Side-chain recognition between a minibinder and a glyoxalase superfamily protein

A surface built from loops and short stretches of strand, with carboxylates scattered among small nonpolar patches, poses a mixed chemical problem. A binder has to cover the nonpolar groups while compensating the polar ones for any water it displaces. The site considered here, on a Glyoxalase/Bleomycin resistance protein/Dioxygenase superfamily protein, is such a surface, and its partner is a 63-residue minibinder.

Target sequence: MTPAWLLFDLMGAPDLIAIDHDTYHAEHVGRTADGRQFFLTTPFEPAAKGPGNEFVALFLFDQSGRLLEAKIDEFGPRAQMDRDHRQSRYEARLRELGQVTFTRIEVAPFAVERFGTTFGLIPRPGDEEDDPWWVELRPGNYMAFTEPWDSGRYDT

Starting binder: SEPMDFYPLEQRFKRIDGIIYRIVNMLVEVGDRRYQVEVTLPAEEANEPALNRAARREVEKLQ

Predicted structure:
Amino acid sequence: MTPAWLLFDLMGAPDLIAIDHDTYHAEHVGRTADGRQFFLTTPFEPAAKGPGNEFVALFLFDQSGRLLEAKIDEFGPRAQMDRDHRQSRYEARLRELGQVTFTRIEVAPFAVERFGTTFGLIPRPGDEEDDPWWVELRPGNYMAFTEPWDSGRYDT
Amino acid sequence: SEPMDFYPLEQRFKRIDGIIYRIVNMLVEVGDRRYQVEVTLPAEEANEPALNRAARREVEKLQ
């Protein structure tokens, strides 16, 4: 009862997504001295249905782009957040990487659960058969990726 | 025009008559007021400035 054609729907999700280094949401992507890939970013839950929540997340990947570790700090709602503390934690996460090169990464989709929140690069199928797949950076939805998956570009 | 802050909340992509559209649910803050609006643009045109302009137009309809 599980026909092979159901596997074709799964074929739309990417194996790897390229993210080019830039001066915006991809400012801190690159490689460590020992060959790992990293992505340091500030995910957030908007204050839409609840008070919101601000984070700092460091994602570490092996050379082939598989997630190795997610180091995530929580700072609470933006309105009450200690901005100097978050900046200090962001800088500490960057420093713990040691020597890095800021450069394009190629990483697999992933999802981790922390603080009651799903973090990651999460593939989404189209609503209907003809609709395209995309990958979104969660939470906050501030980066989205479509084909070609190796372009390095993202939508905001 | 009033200052507004724009935050994409949810998104999806749809193909309509051969064109891929990006559909974005936006939170818009204007002073102490908050609006949620949905904007639709062709995906190739759906960069941040274009989405924000579309969201502003939707909010202005509610004011």

All structures and changes in binding described here are computed predictions, not laboratory measurements.

In the starting model, most contacts come from the binder's first strand. Its Leu9 lies against target Pro46 and Ala48, its Phe13 rests on target Pro132, Trp134 and Thr146, and its Arg12, Lys14 and Arg15 pair with target Asp127, Asp131 and Asp130, respectively. Each trial edits the template, meaning the best design so far, and is compared with it. Edits carry forward only when a variant becomes the template.

Trial 1 makes E10D+R22K, and computed binding goes down. In the template, Glu10 on the first strand forms a salt bridge with target Arg138, while Arg22 on the second lies against target Asp155 and Thr156 and hydrogen bonds to the latter's backbone. Both edits keep the charge but shorten the side chain, so reach may matter. The variant has no reliable placement on the target to show which edit is responsible.

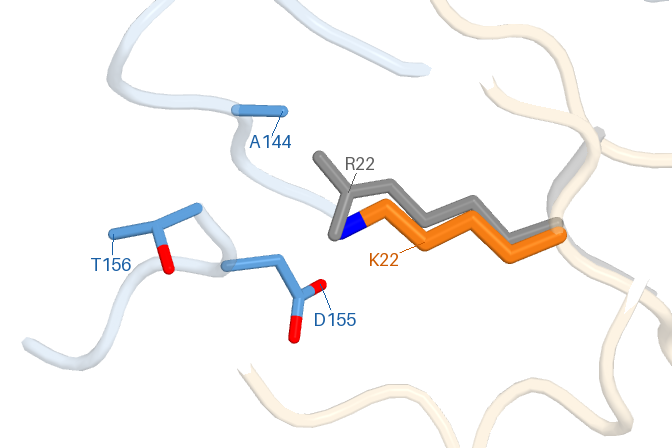
The R22K edit beside target Ala144, Asp155 and Thr156, with the old side chain gray, the new one orange and target residues blue. Only one of the repeated predictions is pictured each time, with dashes for its possible hydrogen bonds; some don't hold up in repeat predictions, and the text doesn't count them.

With R12K+A43L in trial 2, computed binding goes up sharply. Lys12 keeps the arginine's salt bridge to target Asp127 and its contact with Trp134. In a binder loop, Leu43 grazes target Thr146 and Asp155, where alanine had no lasting contact. Elsewhere, binder Tyr7 gains packing against target Phe44 and a hydrogen bond to Arg78, and binder Glu48 settles against target Tyr24. The benefit may come from a better overall seating, though neither edit can be credited alone. Both enter the template.

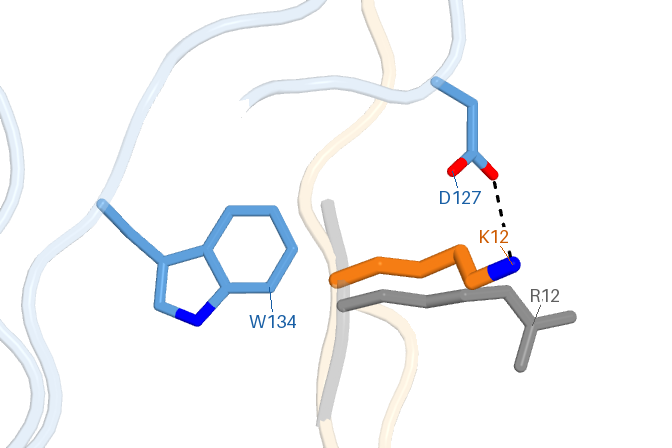
The R12K edit with target Asp127 and Trp134.

Trial 3, I20W+L51Y, sends computed binding far down. Ile20 on the template's second strand sits against target Pro132, and Leu51 on its helix brushes target Thr156. Two bulky aromatic rings may be more than these spaces can hold, but the variant's position is too uncertain to locate a clash.

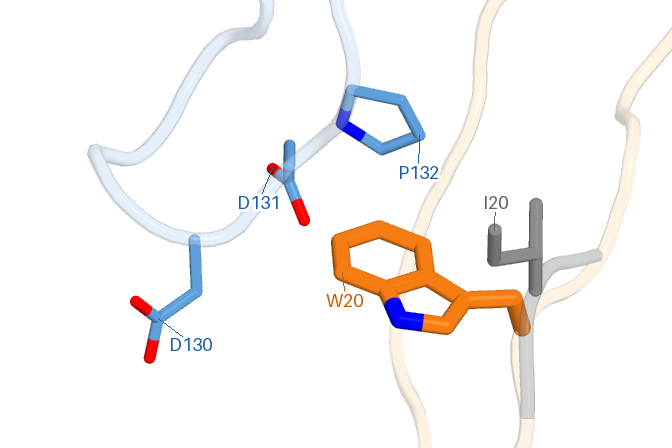
The I20W edit, overlaid on the template's pose, near target Asp130, Asp131 and Pro132.

In trial 4 the edits are K12L+R15K, and computed binding drops steeply. Leucine cannot replace the salt bridge from binder Lys12 to target Asp127. Binder Arg15 hydrogen bonds to the backbone of target Asp130, and lysine offers fewer donors for that task. Either change could loosen the hold on this acidic loop, and no dependable complex is predicted.

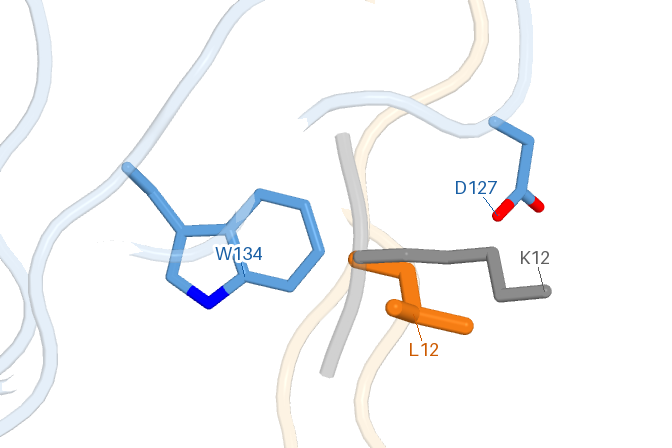
The K12L edit, overlaid on the template's pose, with target Asp127 and Trp134.

Trial 5 introduces P8A+R34K, and computed binding goes up. Ala8, like the proline before it, only skims target Gly140 and Asn141. On the third strand, Lys34 preserves the hydrogen bond to the backbone of target Ala47 but gives up arginine's packing there, and binder Arg22 eases away from target Asp155. These contacts do not explain the gain, although removing proline may let the first strand adopt a more regular shape. The template takes both edits.

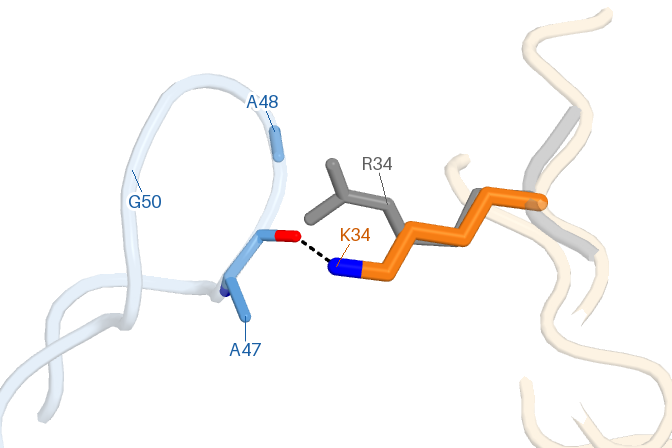
The R34K edit beside target Ala47, Ala48 and Gly50.

For R22Q+L51Q, trial 6, computed binding goes down by a wide margin. Gln22 retains the hydrogen bond to the backbone of target Thr156, and Gln51 adds another. However, binder Gln11 loses its packing against target Trp134 and its hydrogen bond to Glu136. That disturbance, or the removal of a positive charge near target Asp155, may outweigh the added contacts.

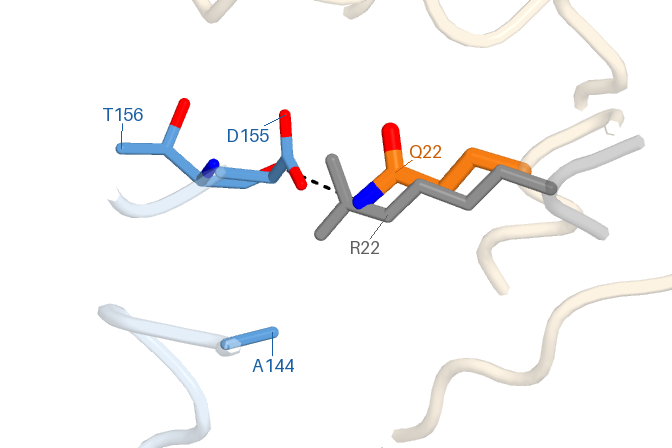
The R22Q edit with target Ala144, Asp155 and Thr156.

Trial 7 is the single edit L9Q, and computed binding falls sharply. The template's Leu9 covers target Pro46 and Ala48 while its backbone hydrogen bonds to target Arg138. Glutamine is similar in size, but its amide would find little to bond with on those nonpolar side chains. The variant cannot be placed with confidence, and the result suggests that position 9 needs a hydrocarbon surface.

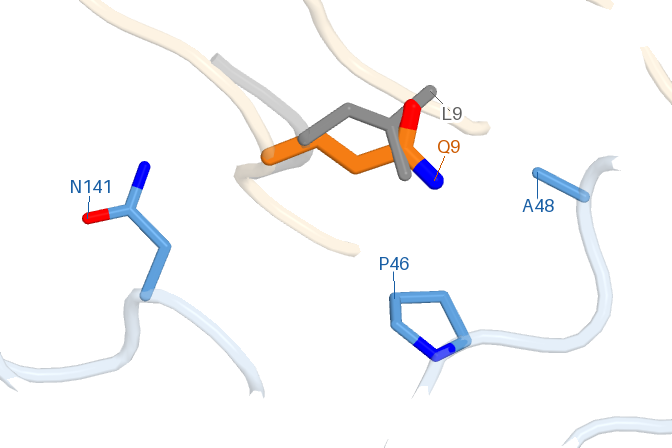
The L9Q edit, overlaid on the template's pose, near target Pro46, Ala48 and Asn141.

Trial 8 combines A8Y+F13N, which takes computed binding far down. Binder Ala8 has only glancing contacts, whereas Phe13 spans target Pro132, Trp134 and Thr146. Proline and tryptophan rings are good partners for a phenyl group, so replacing it with a small amide is a likely cause. With no reliable model of the complex, a penalty from Tyr8 also remains possible.

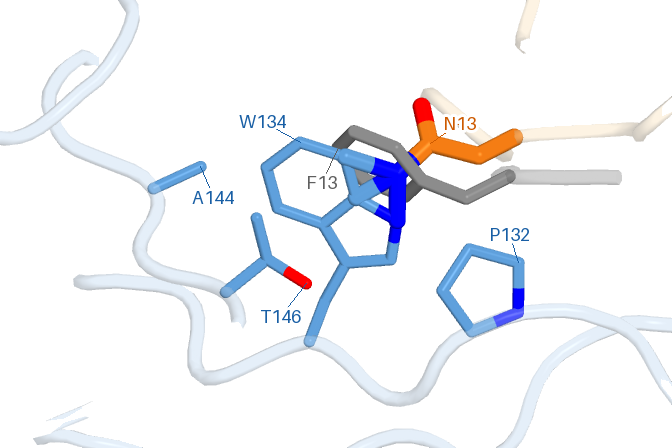
The F13N edit among target Pro132, Trp134, Ala144 and Thr146.

Under L9W+F13I in trial 9, computed binding again goes down heavily, leaving no well-defined complex. Both binder positions stay hydrophobic, so that property alone appears insufficient. Tryptophan may be too large for leucine's place on target Pro46 and Ala48, and branched isoleucine lacks the flat face that phenylalanine presents to target Pro132 and Trp134.

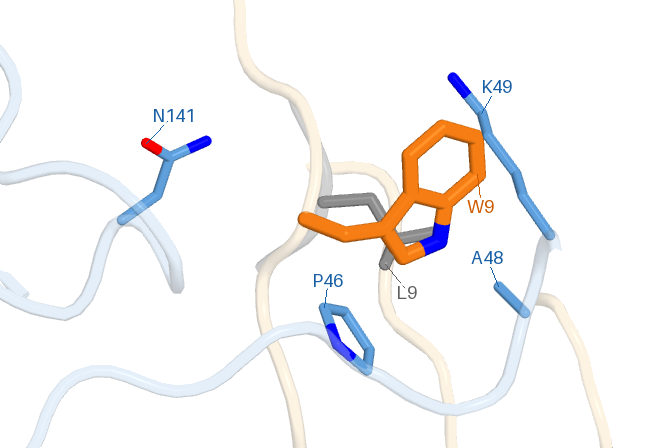
The L9W edit beside target Pro46, Ala48, Lys49 and Asn141.

Trial 10 tests Q11L+K14N, and the fall in computed binding is large. In the template, Gln11 lies on target Trp134 and hydrogen bonds to Glu136 and Asn141, while binder Lys14 pairs with target Asp131. A leucine side chain cannot make those hydrogen bonds, and asparagine has no charge for the salt bridge. Either loss could explain why the variant finds no convincing position.

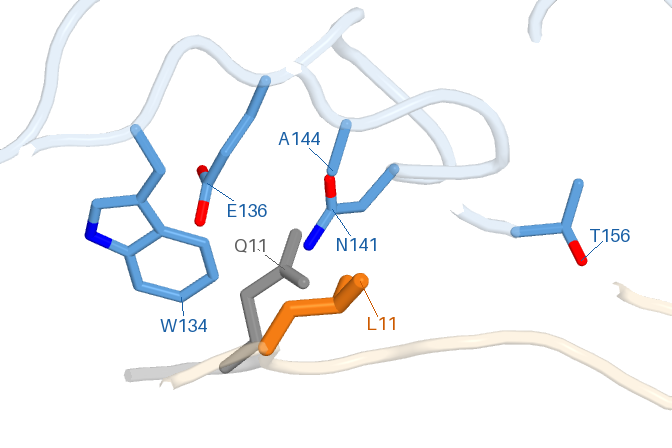
The Q11L edit with target Trp134, Glu136, Asn141, Ala144 and Thr156.

The edits of trial 11, F13L+E48R, bring computed binding down steeply. Leu13 still meets the same target residues as phenylalanine. On the binder's helix, however, Arg48 only brushes target Tyr24 and Thr156, where glutamate packed against both and hydrogen bonded to the tyrosine. Binder Gln11 also loses its bond to target Glu136, and binder Lys12 leaves target Trp134. The charge reversal and the missing ring may both contribute.

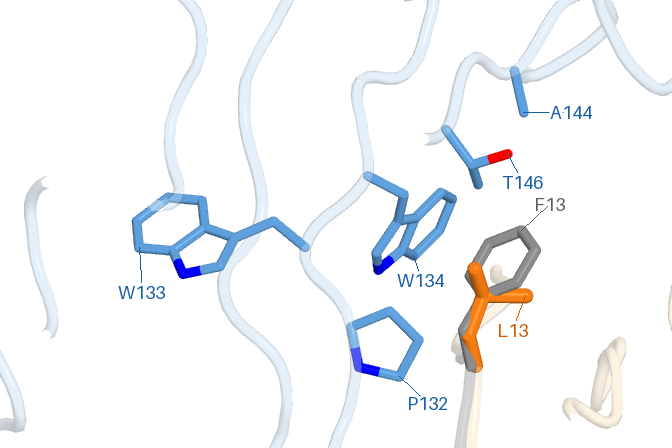
The F13L edit among target Pro132, Trp133, Trp134, Ala144 and Thr146.

In trial 12, K34H+E48L, computed binding goes far down. The template's Lys34 bonds to the backbone of target Ala47, and its Glu48 to target Tyr24. Histidine may be too short for the first bond, and leucine has no polar group for the second. This reading rests on the template, since the variant's placement is uncertain.

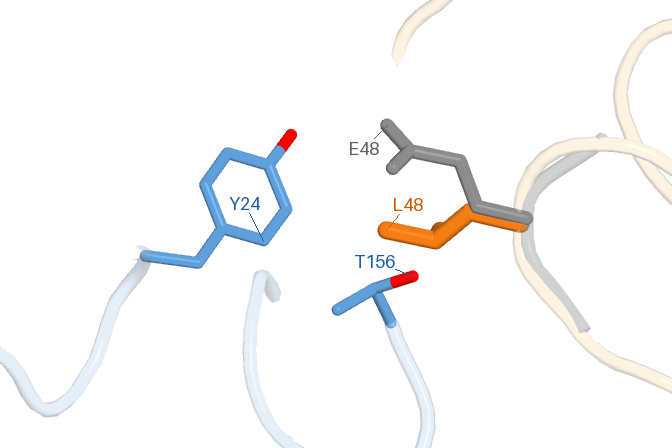
The E48L edit, overlaid on the template's pose, with target Tyr24 and Thr156.

Trial 13 makes F13I+L27D, with a large drop in computed binding. Leu27 on the binder's second strand rests against target Ala48, and an aspartate there would put a charge beside a methyl group. Ile13 again removes the ring from target Pro132 and Trp134. No trustworthy complex emerges, and the two possible costs cannot be separated.

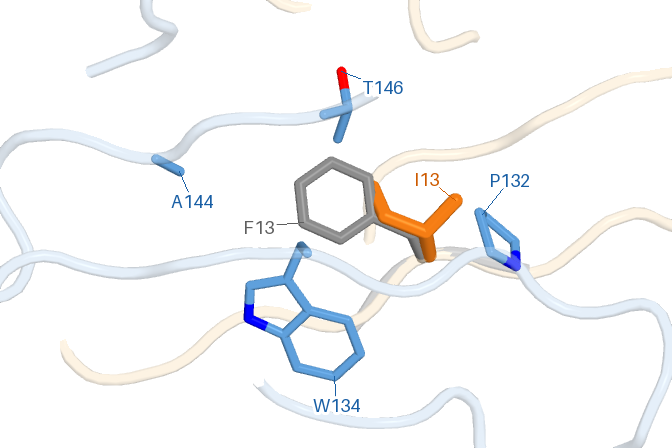
The F13I edit, overlaid on the template's pose, near target Pro132, Trp134, Ala144 and Thr146.

With E29K+K34L in trial 14, computed binding goes down. Lys29 loses glutamate's faint contact with target Ala47, and Leu34 stays near that residue without the hydrogen bond to its backbone. Binder Leu9 and Leu27 both come off target Ala48, which suggests that the edited residues help hold this target loop against the two leucines. New contacts elsewhere do not appear to make up the loss.

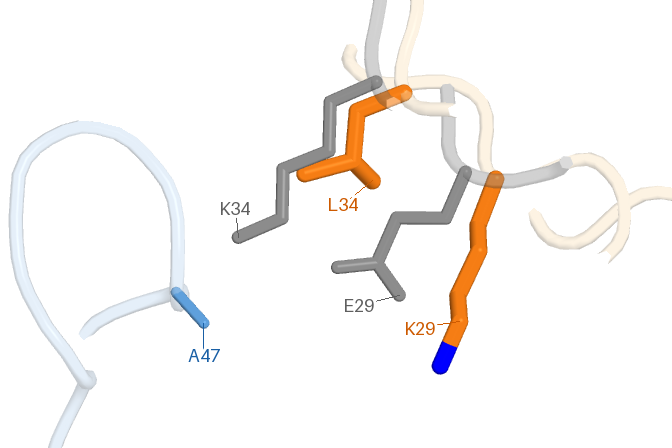
The K34L and E29K edits beside target Ala47.

Trial 15 is A8I alone, and computed binding goes up. Where alanine merely skimmed the target, Ile8 packs against its Asn141. Binder Tyr7 also gains contact with target Pro46, and binder Glu48 makes a backbone hydrogen bond to target Thr156. Isoleucine offers more surface and is well suited to a strand, and either property could account for the gain. Ile8 joins the template.

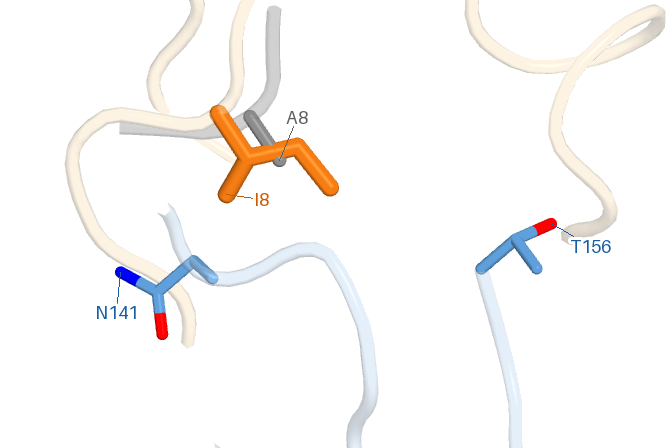
The A8I edit with target Asn141 and Thr156.

Trial 16, E29G, lowers computed binding. Glu29 on the second strand only grazes target Ala47. Glycine loses that contact, and the backbone bond between binder Glu48 and target Thr156 disappears too. So light a direct contact explains little, and the cost may instead arise because flexible glycine weakens the binder's sheet.

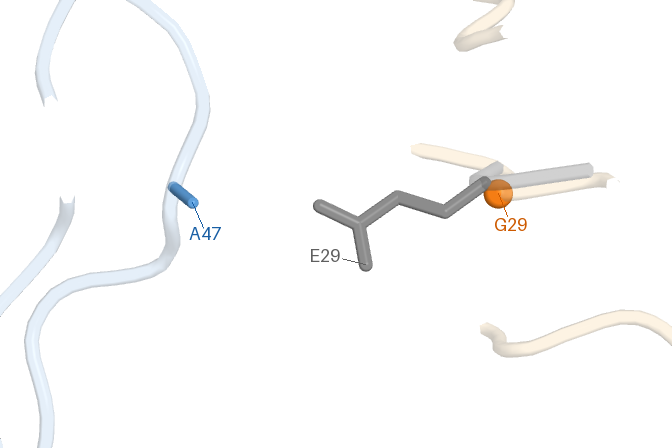
The E29G edit beside target Ala47.

After E10R+I20T in trial 17, computed binding is about the same, and the template is kept. Arg10 gives up the salt bridge with target Arg138 and only brushes Asn141, but the edit also removes a negative charge from beside target Glu136, so the effects may cancel. Thr20 touches target Pro132 more lightly than isoleucine does. Both binder positions appear to have some latitude, unless one edit masks the other.

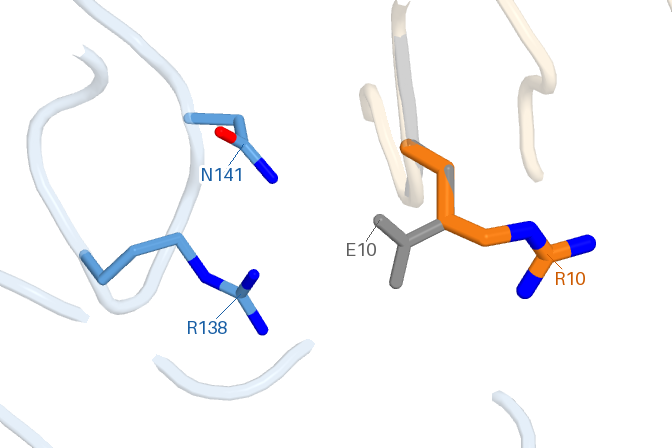
The E10R edit with target Arg138 and Asn141.

Trial 18 pairs R22K+K34H, and computed binding goes down markedly. Lys22 makes a hydrogen bond to the backbone of target Thr156, where the current template's arginine has only light contacts. His34 loses the bond to the backbone of target Ala47, and binder Leu9 slips off target Ala48. The resemblance to trial 14 points toward position 34, although R22K also appears in the decline of trial 1.

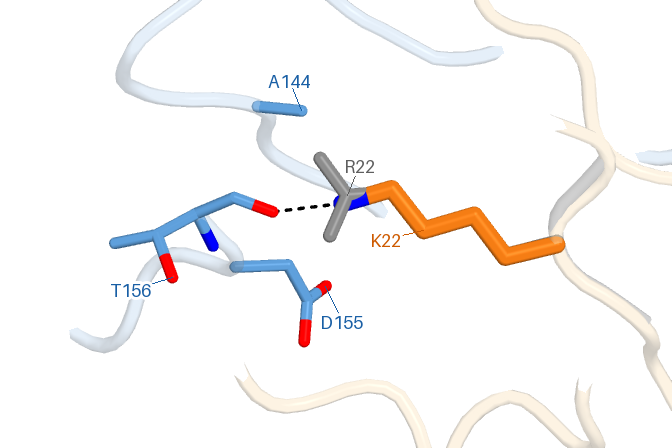
The R22K edit near target Ala144, Asp155 and Thr156.

In trial 19, R22M+K34G, computed binding falls a long way. Met22 finds packing against target Tyr154 but brings no charge to the neighborhood of Asp155, and Gly34 has no side chain to reach target Ala47. Binder Gln11 also leaves target Trp134, and binder Glu48 loses its backbone bond to target Thr156. The new nonpolar contact seems a poor exchange for these losses.

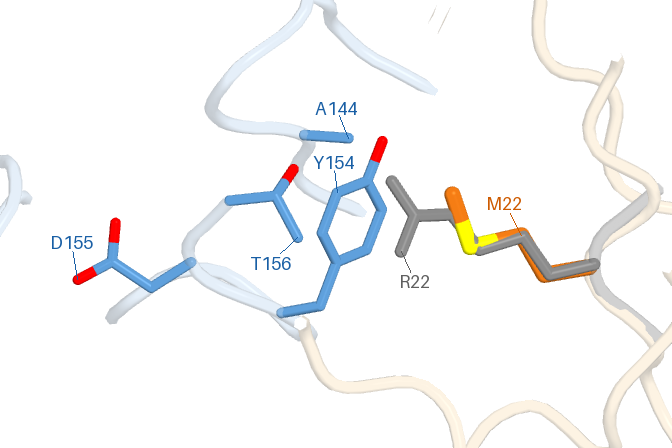
The R22M edit among target Ala144, Tyr154, Asp155 and Thr156.

The best design of the series is the template from trial 15. Relative to the start it carries P8I+R12K+R34K+A43L, with position 8 changed by way of alanine, and its computed binding is far higher, with a confidently predicted interface.

Final binder: SEPMDFYILEQKFKRIDGIIYRIVNMLVEVGDRKYQVEVTLPLEEANEPALNRAARREVEKLQ

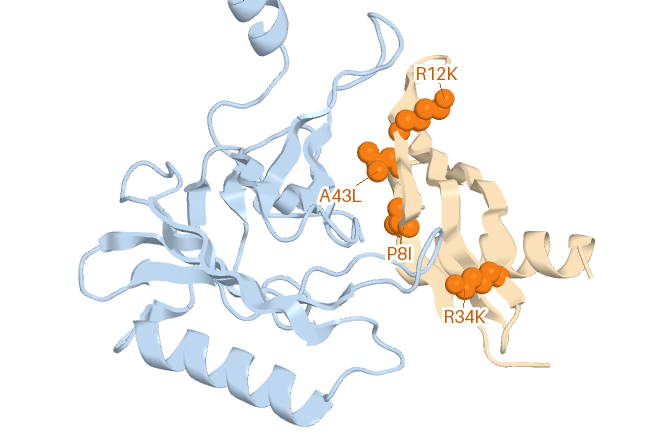
The whole final complex, with the target pale blue, the binder pale orange and the side chains that differ from the start as orange spheres.

The predictions favor a binder whose first strand, from Tyr7 to Arg15, matches the changing chemistry of the target along its length. At one end, binder Tyr7 and Leu9, helped by Leu27, cover target Phe44, Pro46 and Ala48, while binder Ile8 rests on target Asn141. Single edits support isoleucine over alanine at position 8 and leucine over glutamine at position 9. Farther along, the favored binder has an amide at position 11 for target Glu136 and Asn141, a phenyl ring at 13 for target Pro132 and Trp134, and positive side chains at 12, 14 and 15 for the aspartate-rich loop. These preferences come from paired edits and are less certain individually.

Around that strand, the predictions favor binder Lys34 as a long hydrogen-bond donor to the backbone of target Ala47, binder Glu48 as an acceptor for target Tyr24, and arginine at position 22, although its light contacts do not fully explain that preference. Positions 10 and 20 tolerate at least arginine and threonine together. The changes to avoid, on this computed evidence, are polar groups at the leucine contacts, tryptophan at 9 or 20, loss of the ring at 13, glycine at 29, and replacements that strip the charge or reach from side chains bonded to the target's loops.